User: The target is a DUF3139 domain-containing protein from Flavobacterium.

Target sequence: MKKYTLLTLLLVVTCISVLYWQYDYTPFYPVKHVGEEYVVDNIEKQSHPFNENLIKVLDYYNVDFKVCNGVVHVKNQLYANKALMYNYTRKAKDEMWFNDHHFAYYKQN

Starting nanobody, numbered sequentially like the target: QVQLQESGGGLVQPGGSLRLSCAASGDFLSVSGVGWYRQAPGHQRELVAVKTRRYYTNYTESVKGRFTISRDNARKMVYLQMNSLKPEDTAVYYCNAVLAFDRDGPLFEYEYWGQGTQVTVSS

In silico complex, binder last:
């Protein structure tokens, strides 16, 4: 009986911790497609122009994000979908996407 | 689904002002952006103003400083305040809304348009 009570408590604490982490924000790191895999590029700081473009992309697709000191932050749960992060990365670097979506401005990196 | 209905067009003298209104119905609060476009006879429809949900507002160069787009989510309204009107602003003005979102990989976009309101600027 004590063994099951302790296991239940550990499961609840773990679930609460995972839920809390999912709603925390972290800086958006670009995602590239290398071979057949998506790879997060957390080596370089992203430029101010990239973050300005990314704000427009994320705002357009109604993504939940915050901006801190010019750096875009997204929920940790978004990192579970690297294909989606790759799509946002690509659009933030794609001048043609901005022309097609009537923003009129693309900031060069 | 979103439906849009424009109003407030009319005849005005050069230098005058008009305020266009766009009444939205349906799931307006979910739209990612709203805009105004215009089309003069013999011309393609062109962007006038765009406003996204939170961060971005932009205007075509010929209207900057004269036109202001705004959005009232509580009333489900989009507005275009047009000041210092010129004969070149004569056109049918269209309200536009875009619903864009992700679904676990695919990105989806839907556009909705009103039927237009005529603005005529002449002496």

Reply: Every structure and binding outcome discussed here comes from computational prediction, not measurement.

User: What happens when the binder takes S32I, R54S and Y56L together?

Reply: The variant ranks worse than the starting design. Originally, Ser32 in CDR1 hydrogen-bonds to the backbone of target Tyr60. In CDR2, Arg54 forms a salt bridge with target Asp59, and Tyr56 lies against target Lys56, Phe103 and Tyr105. The substitutions remove a hydroxyl, a charge and an aromatic ring, and any of those losses could matter. The variant cannot be placed reliably, so its new contacts are unknown.

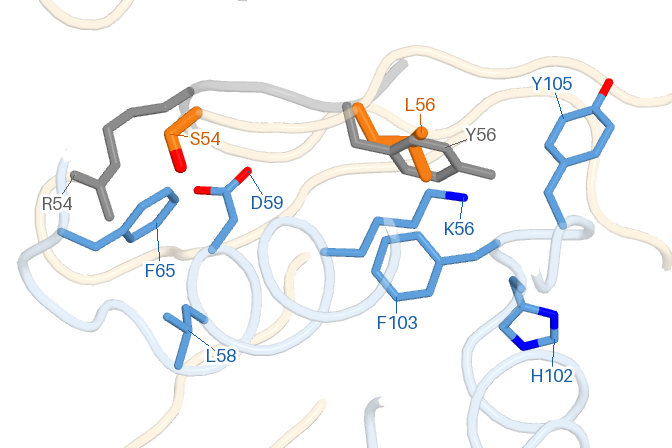
Y56L and R54S are overlaid on the earlier pose near target Lys56, Asp59, Phe65 and Phe103, with old side chains gray, new ones orange and target residues blue. Dashes in these pictures mark polar contacts in a single prediction; the text counts only contacts that most of the models share.

User: How does E109D in CDR3 fare?

Reply: Predicted affinity falls. Binder Glu109 hydrogen-bonds to target Tyr60, Tyr61 and His101. Aspartate keeps the charge but is one methylene shorter, so reach is the likely problem, although the model is too uncertain to show where it ends up.

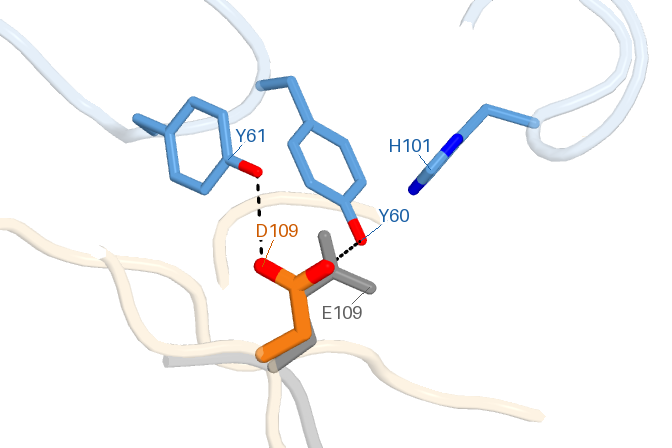
E109D is shown with target Tyr60, Tyr61 and His101.

User: What about R53K with R54Y, both in CDR2?

Reply: This pair underperforms in silico. Binder Arg53 hydrogen-bonds to target Asn62, while Arg54 pairs with target Asp59 and bonds to the backbone of Val63. Lysine offers fewer hydrogen-bonding options than arginine, and tyrosine cannot form a salt bridge. Either could hurt, but no dependable pose emerges.

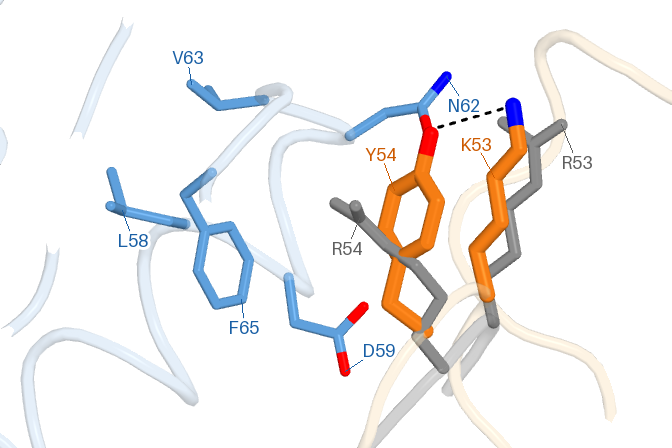
R54Y and R53K appear beside target Asp59, Asn62, Val63 and Phe65.

User: And G105N in CDR3?

Reply: It scores below the starting design. Binder Gly105 hydrogen-bonds to target Asn87 through its backbone, which asparagine could in principle also do. The added side chain may fit poorly beside that helix, but with the binding mode unresolved, the contacts do not explain the result.

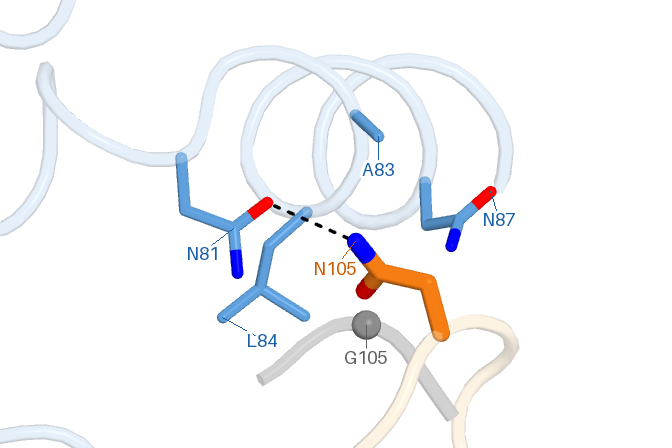
G105N is drawn with target Asn81, Ala83, Leu84 and Asn87.

User: What does S32R do on its own?

Reply: It is predicted to destabilize the complex. Binder Ser32 sits against target Tyr60, close enough for its short side chain to bond to the backbone. A long, charged arginine probably cannot reproduce that fit, though the prediction gives it no trustworthy position.

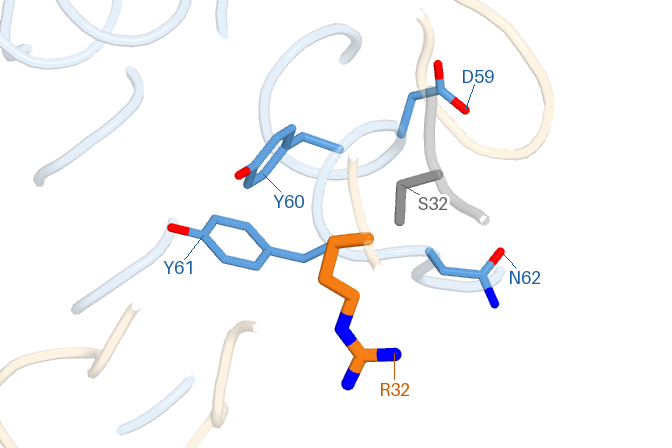
S32R is shown near target Asp59, Tyr60, Tyr61 and Asn62.

User: Suppose CDR3 takes F101M, L107W and E109Q.

Reply: The ranking is essentially unchanged, so the starting design remains the running best. Binder residue 101 only grazes target Tyr61 either way. Leu107 nestles among target Tyr61, Leu84, Tyr88 and Lys91, whereas tryptophan just brushes Tyr61 and Lys91. Gln109 keeps the hydrogen bond to target Tyr60 but not those to Tyr61 and His101.

The binder also shifts. Its Arg53 gains a bond to the backbone of target Tyr60 and its Tyr56 meets target Phe98, while its Tyr55 and Val98 lose contacts with target Asp59 and Tyr60, respectively. The gains may offset the losses.

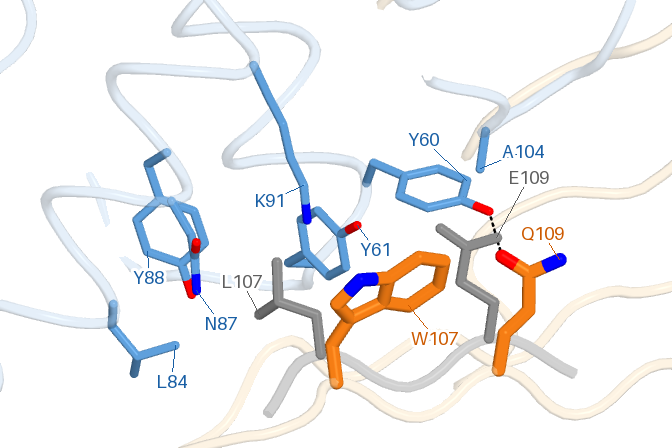
L107W and E109Q are shown among target Tyr60, Tyr61, Leu84, Tyr88 and Lys91.

User: How does T52W in CDR2 compare?

Reply: Predicted affinity rises, and this becomes the running best. Binder Thr52 hydrogen-bonds to target Asp59 and touches Phe103. Tryptophan gives up that bond but packs against both Tyr60 and Phe103 of the target. Its broad ring probably fills the space between these aromatics better than threonine can. Binder Leu107 also picks up contact with target Asn87.

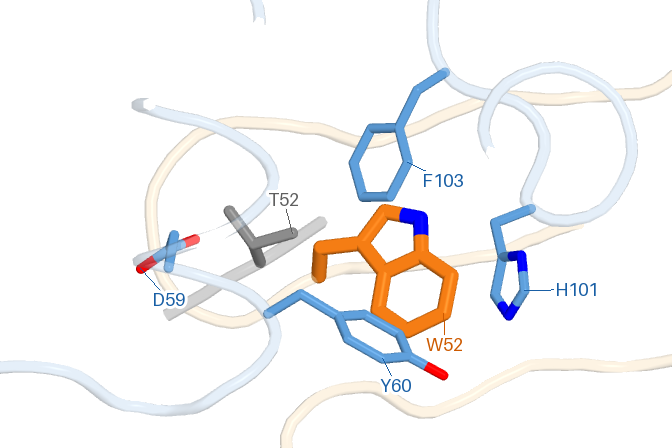
T52W is drawn with target Asp59, Tyr60, His101 and Phe103.

User: With Trp52 in place, what comes of R54N, F101R and G105S?

Reply: The combination ranks far worse and has no reliable pose. Neutral asparagine cannot replace the salt bridge from binder Arg54 to target Asp59, a plausible cause. However, binder Phe101, at the edge of target Tyr61, becomes charged, and Gly105, beside target Asn87, gains a side chain, so the cause is not isolated.

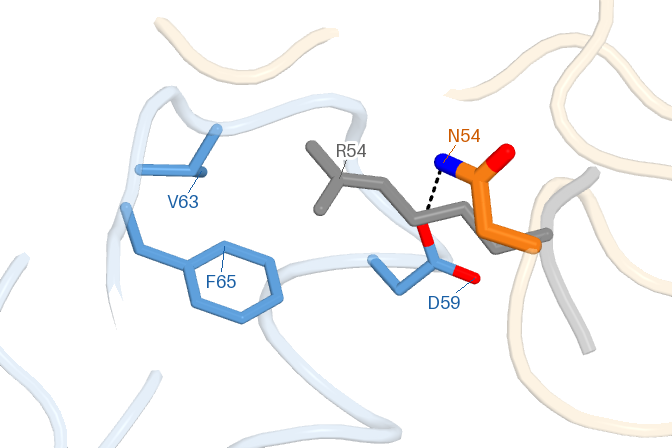
R54N appears with target Asp59, Val63 and Phe65.

User: What about N58H in CDR2, with D104G and G105S in CDR3?

Reply: This variant outperforms the running best in silico, and all three substitutions carry forward. Binder Asn58 bonds to the backbone of target His102, whereas His58 both hydrogen-bonds to that residue and packs against it. Binder Asp104 skims target Asn81, and glycine skims Asn81 and Leu84. Ser105 preserves the backbone bond to target Asn87, showing that serine can be accommodated here.

Elsewhere, binder Trp52 gains a bond to the backbone of target His101, and Arg53 gains a salt bridge and a hydrogen bond with target Asp59. Better seating of CDR2 may explain the improvement, but no single substitution can claim it.

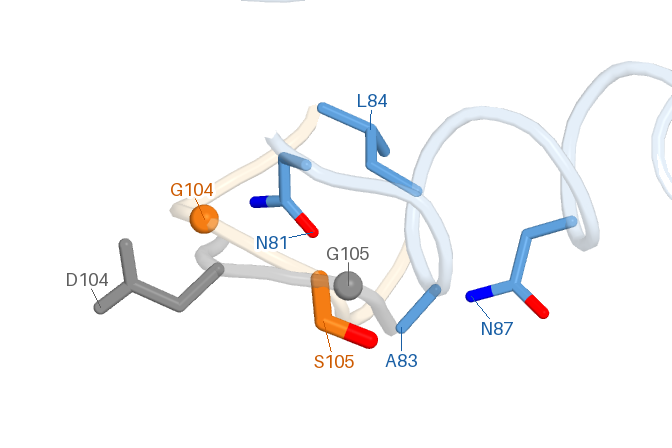
G105S and D104G are shown beside target Asn81, Ala83, Leu84 and Asn87.

User: How do D102F and L107K fare in CDR3?

Reply: They score far below the running best. Binder Asp102 touches target Leu84 and hydrogen-bonds to Tyr88, while binder Leu107 rests on target Tyr61, Asn87 and Tyr88. Phenylalanine may be too bulky, and lysine would bring charge to a largely aromatic patch. Both explanations are inferences, since the variant's placement is uncertain.

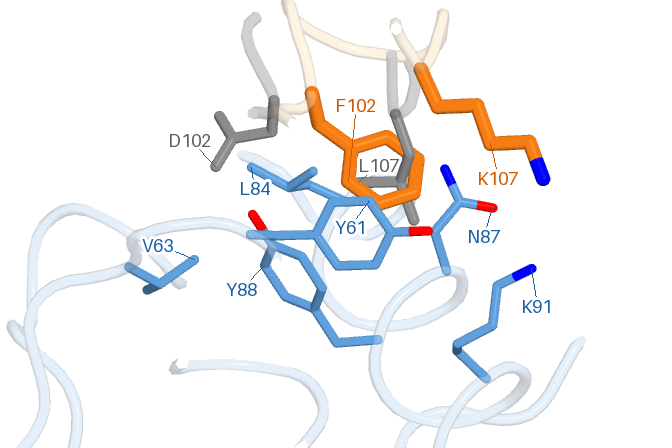
D102F and L107K are drawn among target Tyr61, Leu84, Asn87, Tyr88 and Lys91.

User: And H58L with A100I?

Reply: Predicted affinity falls sharply, and no convincing pose is found. Leucine cannot make the hydrogen bond from binder His58 to target His102. In CDR3, Ala100 lies against target Tyr60 and Tyr61, where a branched isoleucine may not have room. Either change could be responsible.

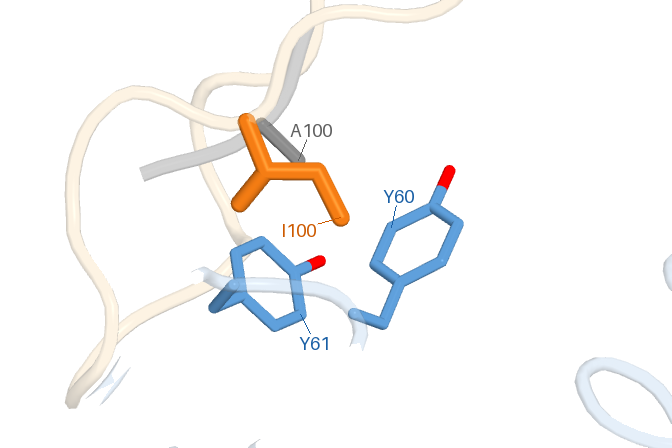
A100I is overlaid on the earlier pose beside target Tyr60 and Tyr61.

User: What is the effect of S32D plus Y56H?

Reply: They are predicted to destabilize the complex severely. Aspartate cannot donate the hydrogen bond that binder Ser32 makes to the backbone of target Tyr60. Histidine offers a smaller, more polar ring than binder Tyr56 for packing on target Lys56 and Phe103. The model does not settle on an arrangement that would tell these effects apart.

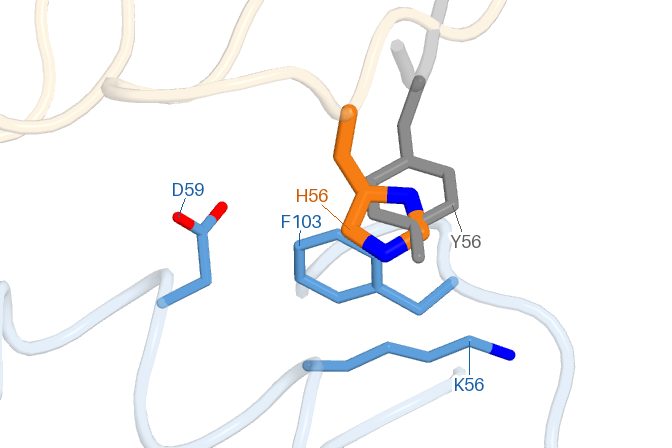
Y56H is shown with target Lys56, Asp59 and Phe103.

User: Where does a trial of A100Y and D102L land?

Reply: It ranks far worse. Tyrosine puts a large ring where binder Ala100 meets target Tyr60 and Tyr61, so crowding is again plausible. Leucine changes both the shape and the polarity of binder Asp102, next to target Leu84 and Tyr88. Neither new side chain can be located with confidence.

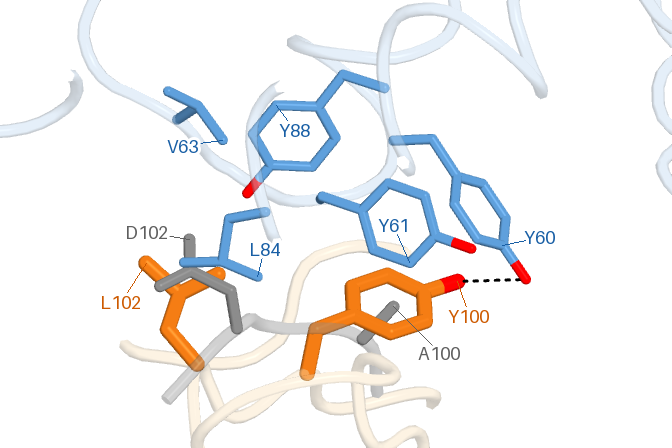
A100Y and D102L appear near target Tyr60, Tyr61, Leu84 and Tyr88.

User: What about Y56G, A100T and L107Y?

Reply: This set underperforms badly in silico, leaving the pose undetermined. Glycine removes the binder ring that covers target Lys56 and Phe103. Threonine adds a branch against target Tyr60 and Tyr61, and tyrosine replaces the compact leucine on target Tyr61, Asn87 and Tyr88. Every enlargement of binder Ala100 so far accompanies a steep drop, suggesting a tight space, though each comes with other substitutions.

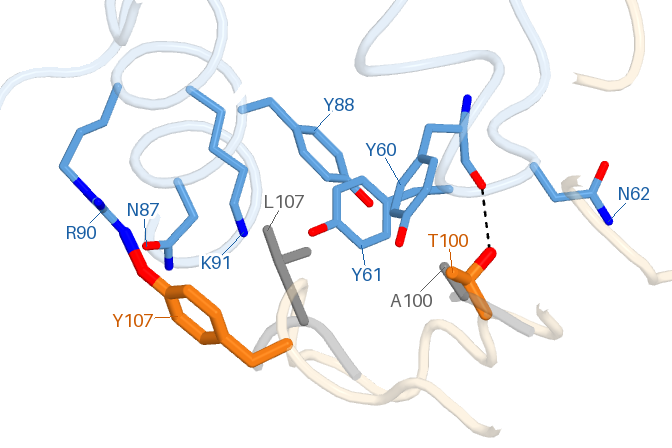
L107Y and A100T are drawn with target Tyr60, Tyr61, Asn87 and Tyr88.

User: How does CDR3 respond to D102P and P106N?

Reply: The pair scores above the running best, and both substitutions are kept. Binder Pro102 gives up aspartate's hydrogen bond to target Tyr88, so that bond appears dispensable. It retains contact with target Leu84 and adds Tyr61. At binder position 106, proline lightly touches target Asn87, and asparagine lightly touches Leu84.

Binder Ser105 also gains a hydrogen bond to target Asn81, and Leu107 now packs on target Leu84. Moving the proline may shape the loop to fit these helices, something phenylalanine or leucine at 102 would not do in the same way. The separate contributions remain unknown.

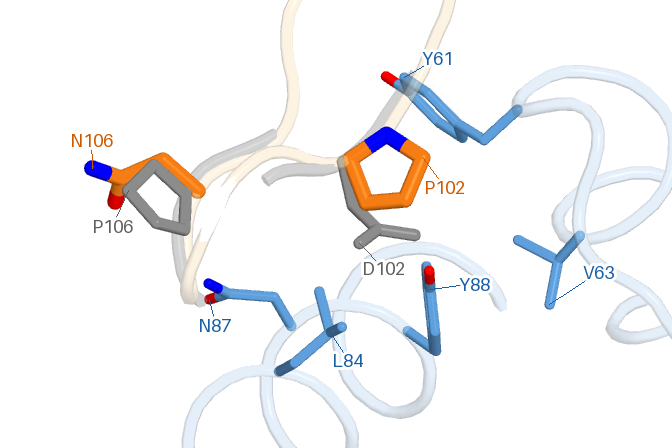
D102P and P106N are shown beside target Tyr61, Leu84, Asn87 and Tyr88.

User: What happens with F101M, G104Q and L107H?

Reply: Predicted affinity falls steeply. Binder Phe101 grazes target Tyr61, but methionine makes no lasting contact. Gly104 now has a backbone hydrogen bond to target Asn81, which glutamine reduces to a glancing touch. His107 keeps leucine's packing on target Tyr61 and Tyr88 and adds a bond to Tyr88, but loses Leu84 and Asn87.

Although binder Glu109 gains a bond to target Tyr61, His58 loses its bond to target His102, and Val98 and Pro102 come off target Tyr60 and Tyr61, respectively. These scattered losses suggest a looser fit overall.

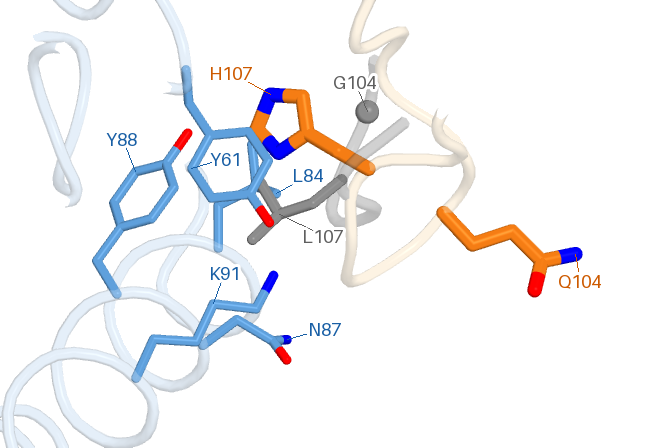
L107H and G104Q are shown with target Tyr61, Leu84, Asn87, Tyr88 and Lys91.

User: Which design comes out best overall?

Reply: The one carrying T52W, N58H, D102P, D104G, G105S and P106N. It ranks far better than the start, and its interface is predicted with confidence.

Final sequence: QVQLQESGGGLVQPGGSLRLSCAASGDFLSVSGVGWYRQAPGHQRELVAVKWRRYYTHYTESVKGRFTISRDNARKMVYLQMNSLKPEDTAVYYCNAVLAFPRGSNLFEYEYWGQGTQVTVSS

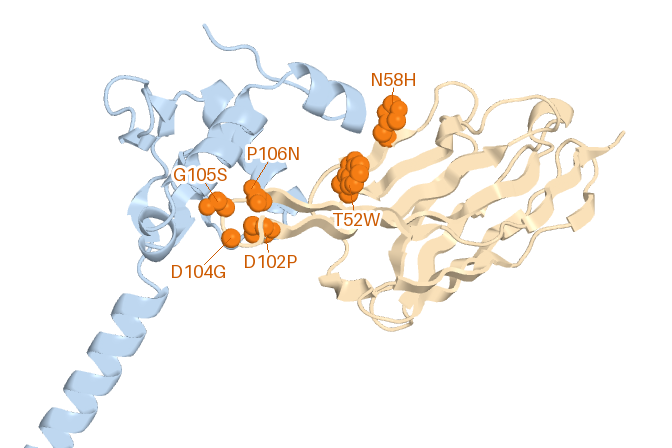
The final complex has the target in pale blue and the binder in pale orange, with side chains that differ from the start as orange spheres.

User: So what does this target want from a binder?

Reply: The predictions favor a close fit around target Tyr60 and Tyr61. That means small binder residues, Ser32 and Ala100, with Val98 alongside and a side chain long enough to hydrogen-bond from position 109, as glutamate does.

In CDR2, they favor a large aromatic at 52 against target Tyr60, His101 and Phe103, the clearest gain from a single substitution. Binder Tyr56 and His58, with framework Leu47, cover the target's His102 and Phe103 loop, while Arg53 and Arg54 engage target Asp59.

In CDR3, they favor compact, nonpolar Pro102 and Leu107 against target Tyr61 and Leu84, with Leu107 also reaching Tyr88. Small Gly104 and Ser105 supply hydrogen bonds around target Asn81 and Asn87.

The predictions argue against binder Arg32, Asn105 and Asp109, each unfavorable on its own. More tentatively, since the evidence comes from combined substitutions, they discourage enlarging Ala100, replacing Arg54 or Tyr56, and putting a charged or polar side chain at 107.